Substitutions in a minibinder against a Pectinatus VRR-NUC protein

A tryptophan on a β-strand marked the binding site of the target, a VRR-NUC domain-containing protein from Pectinatus. Around it lay nonpolar strand residues, a proline-bearing loop and part of a helix. All structures and outcomes here came from prediction, and real binding may differ.

Target sequence: MLERDLEHKFKKEVQKRLNAFVWKFVSPGIAGVPDRLVILPNGRCIFAELKKEGETLRPLQLYRRQQLQKMGMAVWVIDSNEKIREFINAYKV

Starting binder sequence: DPLLDEYEEALDQFIEVYEYLRANFPEFTEEYRKFGAAIREFYRAIEKAKDDDDDDDDDDDDDDDEEELRTLYEAAMEALLEILKAKNEKAEAA

Modelled complex:
């Protein structure tokens, strides 16, 4: 599955099934910030990084994920349709 | 300057998320004040970098500007993350 197809499916399914706002970040490439912020109706915020299957987080992305996790933030790596389903199941009411 | 363009895009995104969060989740007044202040400092640094870049290729100020931009970007990001942390803590307590 192409990365842009995964991005489209993630946004579509998350917005529909979780009634969520999906925000795409555009940030400096050296910042390592996850490329999606999901805001649920109850105000909960979750970060997601979209990757092609088999790709891994770059060092800056890994550092940023660790920083976010230390703050109590969930950061998901979404690399497949299965991960999209897992994400939705984790946060559906 | 491609890197400066990336910082300008980041500024635009911070402003958009700032306005969205304030409009939809207004109860974090002090945190929004801090984020707004960080955005303004980041904006100032971008404008300074644009002025310095206009002057030349012979000037070494670009390294100082980039360090300042990175520092102020991270300050704005940290301020945003404090808002998101507070929102998550409130949502979990409910």

The 94-residue binder met the target mainly through its first and third helices. Each mutant was compared with its parent, the best design up to that point. Residues belong to the binder unless assigned to the target.

In E16->Q/M77->L, E16 had grazed target W23 from the first helix, and M77 had rested on target V33 from the third. The pair appeared beneficial to predicted binding and became the parent. Q16 settled against target W23 and L77 against target F25, suggesting better coverage of these aromatic rings.

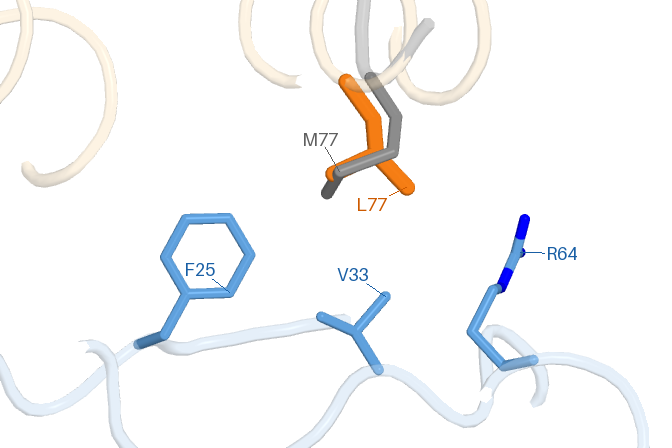
M77->L (old side chain gray, new orange) with target F25, V33 and R64 (blue). Here and below, any dashes link polar atoms that lie close in one sampled model; a bond that most other predictions lack is treated as absent in the text.

E74->W/L80->Y/A91->N replaced a salt bridge to target R64 and contacts with target F25 and R44, respectively. The mutant was a heavy loser for predicted binding, with no reliable placement on the target. Two bulky rings may have crowded the third helix's binding face.

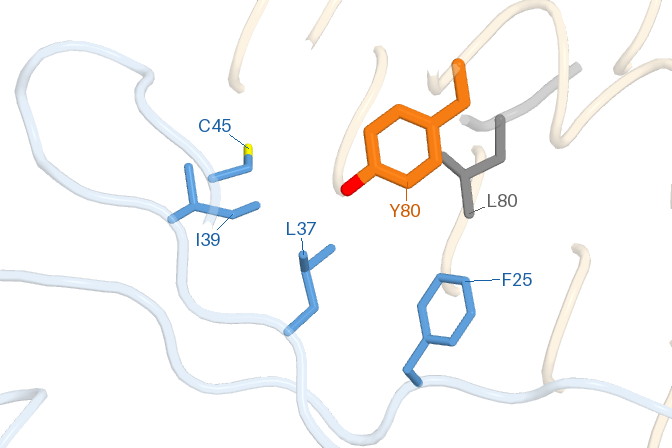
L80->Y with target F25, L37, I39 and C45.

A10->V/R70->Y changed residues lying near target V26 and against target I30. Once it was introduced, the modelled binder was neither tighter nor weaker, and the parent was kept. V10 reached target V26 and S27, while Y70 stayed on I30. The added loop contact brought no evident net benefit.

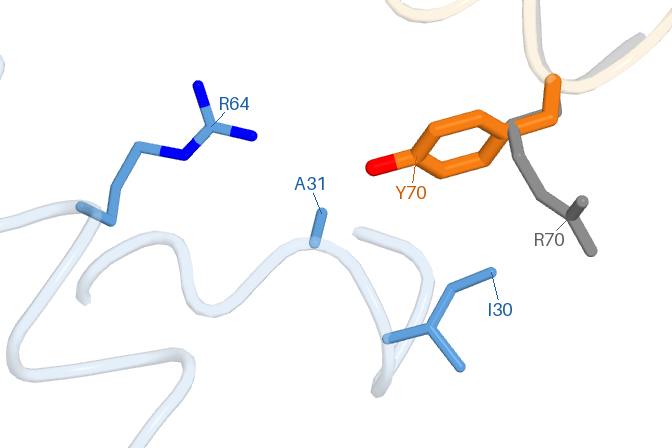
R70->Y with target I30, A31 and R64.

Before V17->I/T71->R/E74->S/L84->M, V17 touched target W23, T71 had no steady partner, E74 paired with target R64, and L84 lay among target L37, C45, F47 and M73. Predicted affinity improved, and the mutant became the parent. I17 additionally reached target F25, S74 met target I30, and M84 kept leucine's partners. Fuller nonpolar packing may have outweighed the lost salt bridge.

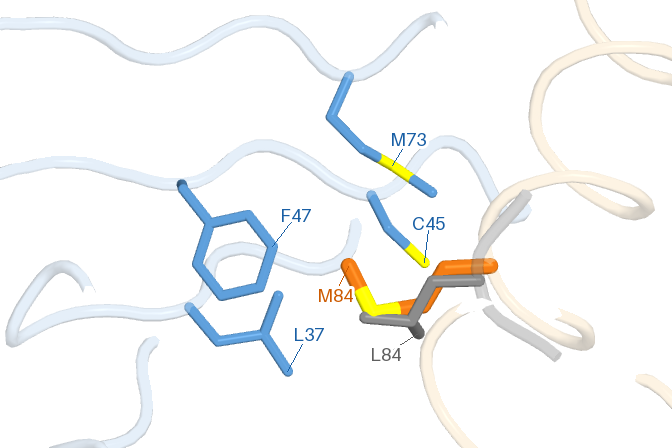
L84->M with target L37, C45, F47 and M73.

E9->R/F14->A/I17->L/R70->H altered residues on target V26, near F25, on W23 and F25, and on G29, respectively. Relative to the parent, it sharply reduced modelled binding. R9 and A14 had no steady partners, and L17 traded target F25 for L37. A new hydrogen bond from H70 to the target G29 backbone apparently could not offset the first helix's losses.

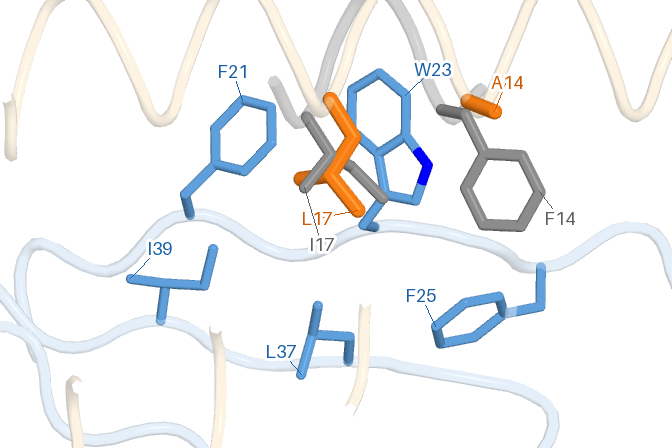
I17->L and F14->A with target F21, W23, F25, L37 and I39.

In Y20->W/L81->N/A91->I/E92->G, Y20 had covered target F21, W23 and I39, and L81 had contacted target F47, L68 and M71. A91 and E92 had engaged target R44, the latter by a salt bridge. The set appeared highly detrimental to predicted binding, and no dependable complex emerged. A polar asparagine in L81's nonpolar surroundings was one plausible cause.

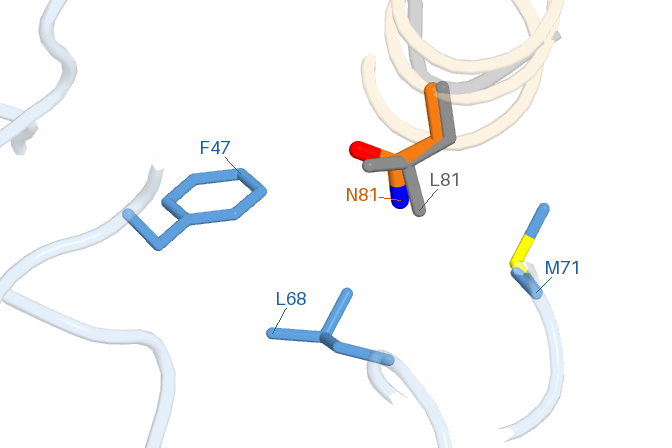
L81->N, laid onto the parent's pose, with target F47, L68 and M71.

I17->Y/F25->L/K85->N involved I17 on target W23 and F25, the binder's own loop residue F25 on target I39, P41 and G43, and K85 beside target M71 and M73. It counted as a major loser for predicted binding and left the binder's position uncertain. Tyrosine may have been too large for position 17.

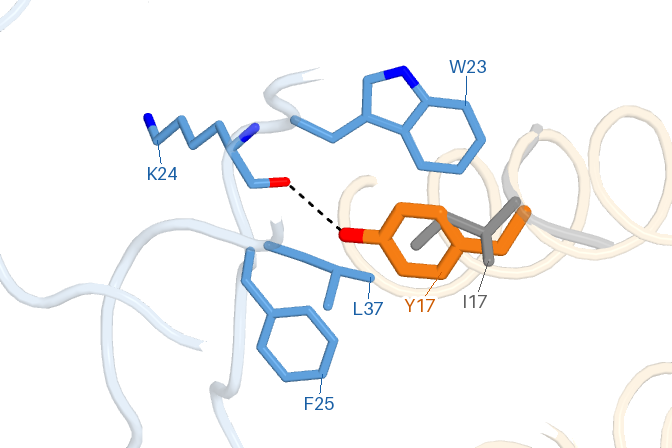
I17->Y with target W23, K24, F25 and L37.

Q13->F/F25->L combined the same loop substitution with replacement of Q13, which touched target F25 and V26 and hydrogen-bonded to the V26 backbone. With these in place, the binder was predicted to be weaker. F13 added target W23 but could not form that bond, and L25 retained only target G43. Either loss could have been responsible.

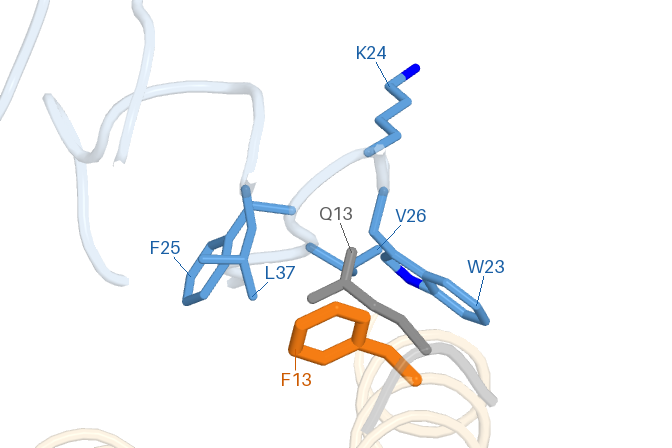
Q13->F with target W23, K24, F25, V26 and L37.

E9->D/Y73->N/L81->N/N88->F changed E9 on target V26, L81 on target F47, L68 and M71, and two hydrogen-bonding residues. Y73 had bonded to the target V26 backbone while covering loop residues S27 to I30, and N88 to the target C45 backbone. Predicted affinity was severely compromised, without a credible bound arrangement. Several attachment points were probably disrupted together.

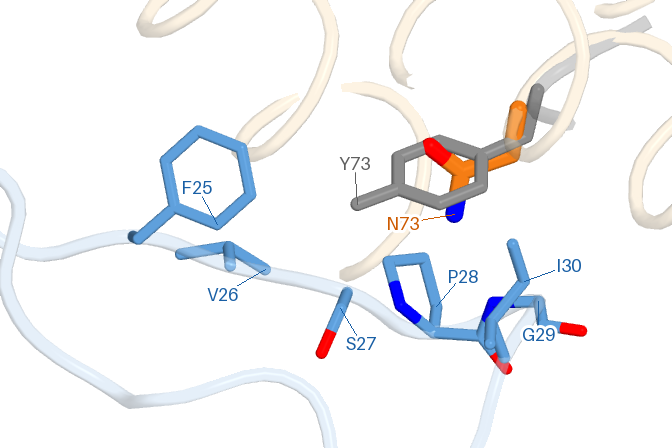
Y73->N, laid onto the parent's pose, with target F25, V26, S27, P28, G29 and I30.

E6->D/Y73->M/K85->P again replaced that tyrosine, along with E6 on target P28 and K85 near target M71 and M73. It greatly reduced computed binding. D6 and P85 kept their predecessors' contacts, but M73 lost the hydrogen bond and the contact with target G29. Proline may also have distorted the third helix.

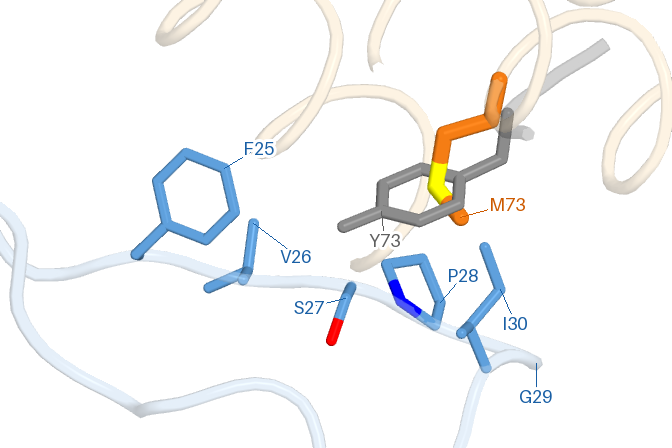
Y73->M with target F25, V26, S27, P28, G29 and I30.

In E9->K/Q16->E/K85->L, E9 had lain on target V26, while Q16 and K85 had only brushed target W23 and the M71/M73 pair, respectively. The combination appeared detrimental in the model. L85 packed against target M71, G72 and M73, but K9 left V26, as arginine had, and E16 remained marginal. The first-helix charge changes may have cancelled any gain from leucine.

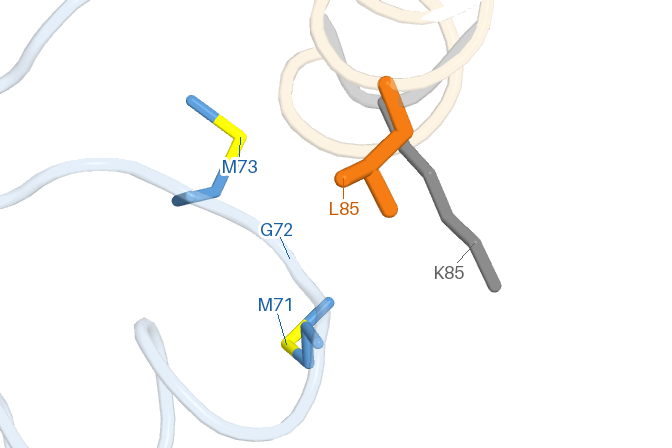
K85->L with target M71, G72 and M73.

Y20->L/L81->A shrank the residue covering target F21, W23 and I39 and the one contacting target F47, L68 and M71. It was a large loser for predicted binding and could not be placed reliably. Alanine probably left the latter patch unfilled, consistent with both earlier mutants lacking L81.

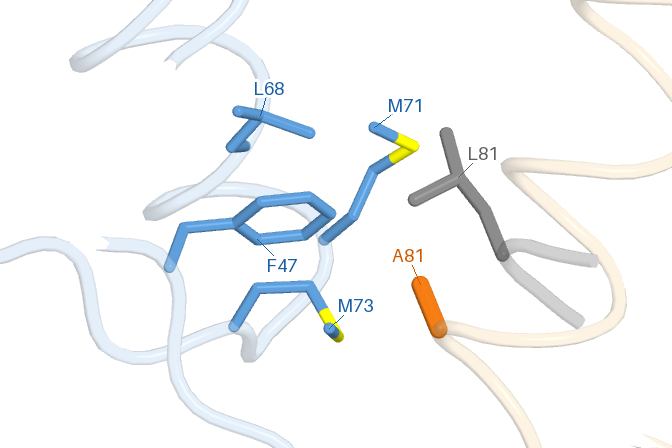
L81->A with target F47, L68, M71 and M73.

F14->I/Q16->E/Y20->V changed that same tyrosine and two residues lightly touching target F25 and W23. Once these were introduced, the modelled binder became weaker. I14 had no steady partner, E16 still only skimmed target W23, and V20 held target F21 and W23 but not I39. Thinner coverage was a possible reason, with no single substitution isolated.

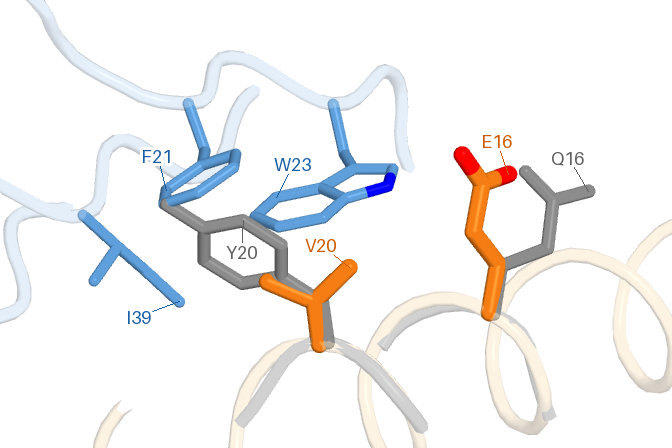
Y20->V and Q16->E with target F21, W23 and I39.

Before N24->R/E78->Q/K87->A, N24 and E78 had no steady partners, and K87 rested on target G43. Computed affinity improved, and this mutant became the parent. R24, at the end of the first helix, hydrogen-bonded to the target P41 backbone, while Q78 and A87 grazed target M71 and G43. Arginine's reach may have helped, as may firmer contact between F14 and target F25.

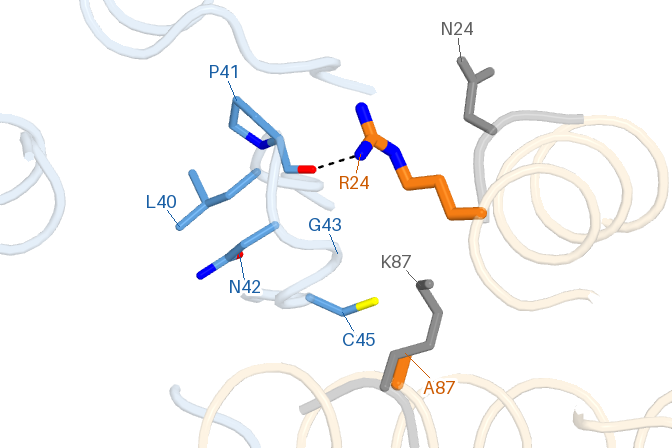
N24->R and K87->A with target L40, P41, N42, G43 and C45.

E6->M/Y73->L/A91->R replaced residues on target P28, the loop from V26 to I30, and R44, respectively. It reduced predicted binding relative to the parent. M6 stayed on target P28, and R91 moved to target N42, bonding to its backbone. L73 kept its loop packing, but the backbone hydrogen bonds at positions 73 and 24 disappeared, which may have contributed.

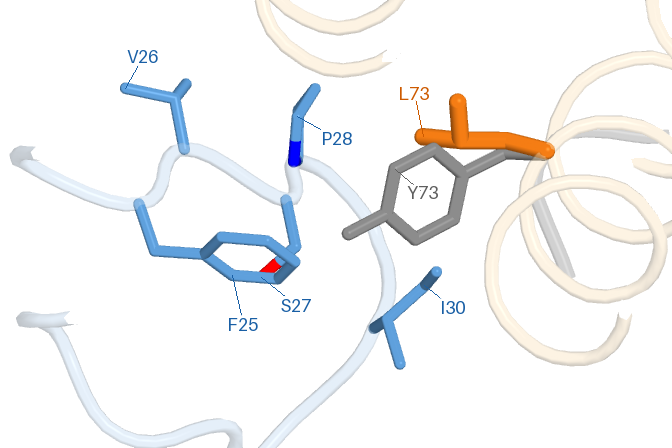
Y73->L with target F25, V26, S27, P28 and I30.

In Q13->E/Y20->V/Q78->R, Q13 had bonded to the target K24 and V26 backbones, Y20 had touched target F21 and I39, and Q78 had brushed target M71. The set appeared beneficial to predicted binding and was carried forward. E13 kept the V26 bond, V20 contacted target F21, W23 and I39, and R78 had no steady partner. Valine could evidently serve here, which shifted suspicion for the earlier decline toward F14->I and Q16->E. Y73 lost its hydrogen bond, so that bond seemed dispensable.

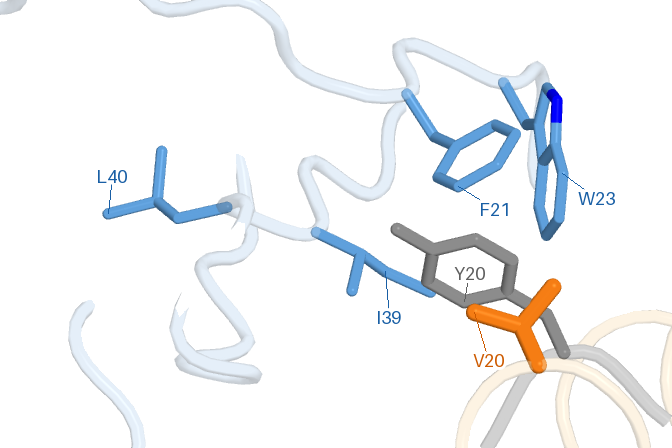
Y20->V with target F21, W23, I39 and L40.

D63->E/K85->R changed a third-helix residue with no steady partner and one barely reaching target M71 and M73. It was neutral for predicted binding and was not retained. E63 remained unengaged and R85 lay on target M71. Both preserved charge, which probably limited their effect.

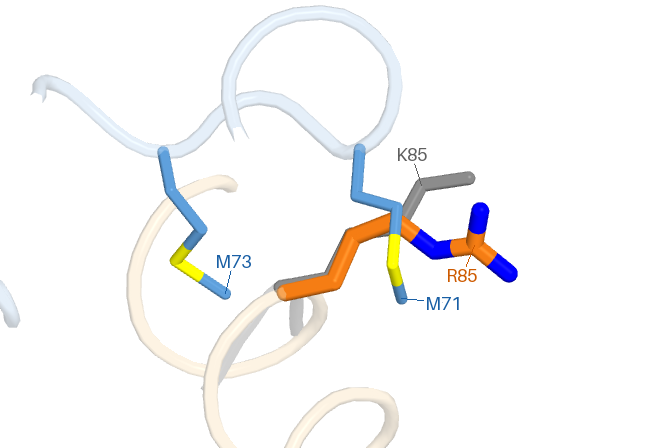
K85->R with target M71 and M73.

F14->L/Q16->I replaced the residues against target F25 and W23, respectively. With this pair, the binder was expected to be weaker. I16 stayed on target W23, but L14 lost target F25. Like alanine and isoleucine before it, leucine apparently lacked phenylalanine's reach.

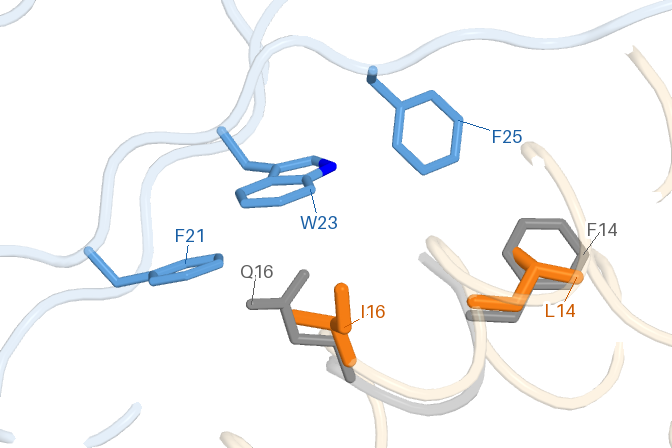
Q16->I and F14->L with target F21, W23 and F25.

In E6->S/E47->R/D60->E, only E6 had a steady partner, target P28. Predicted affinity was essentially unaltered, and the parent was kept. S6 still touched that proline, while R47 in the second helix and E60 in the third remained unengaged, so the interface probably changed little.

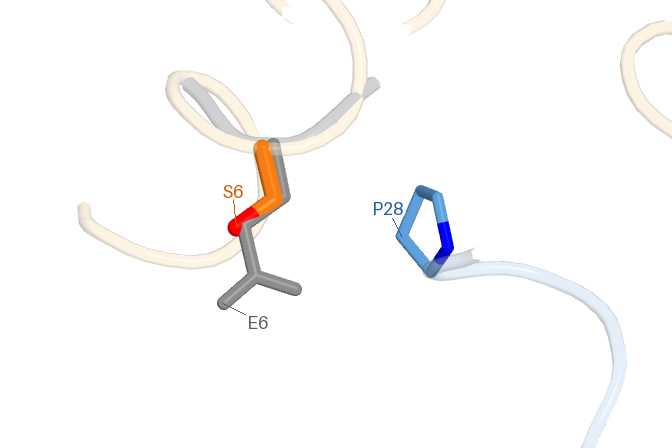
E6->S with target P28.

The best design overall was therefore the Q13->E/Y20->V/Q78->R mutant, which inherited the three earlier accepted sets. Its interface was confidently modelled, and its predicted binding far exceeded that of the starting binder.

Final binder sequence: DPLLDEYEEALDEFIQIYEVLRARFPEFTEEYRKFGAAIREFYRAIEKAKDDDDDDDDDDDDDDDEEELRRLYSAALRALLEIMKAANEKAEAA

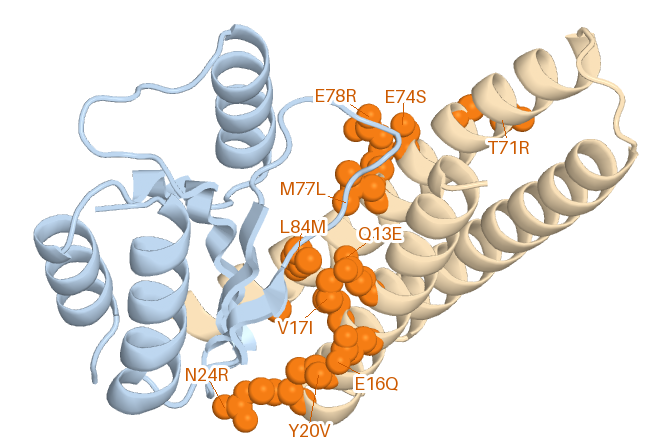
The final complex, with the target pale blue, the binder pale orange and side chains differing from the start as orange spheres.

Because substitutions came in groups, preferences at single positions remained inferences. The predictions favored nonpolar coverage of the target's strands and adjoining residues: L81 on target F47, L68 and M71, methionine or leucine at 84 among target L37, C45, F47 and M73, and F14, I17 and L77 around target F25. Target W23 was suited by I17, V20 and a neutral Q16. Along the target's V26 to I30 loop, they favored a broad tyrosine at 73 and a hydrogen-bonding glutamate or glutamine at 13. N88 on the target C45 backbone and E92 paired with target R44 persisted throughout the accepted designs.

The predictions disfavored mutants with a small or polar residue at 81, a nonaromatic residue at 14, 25 or 73, a positive charge at 9, tyrosine at 17 or 80, or proline in the third helix. Positions 6, 47, 60 and 63 appeared to leave room for variation.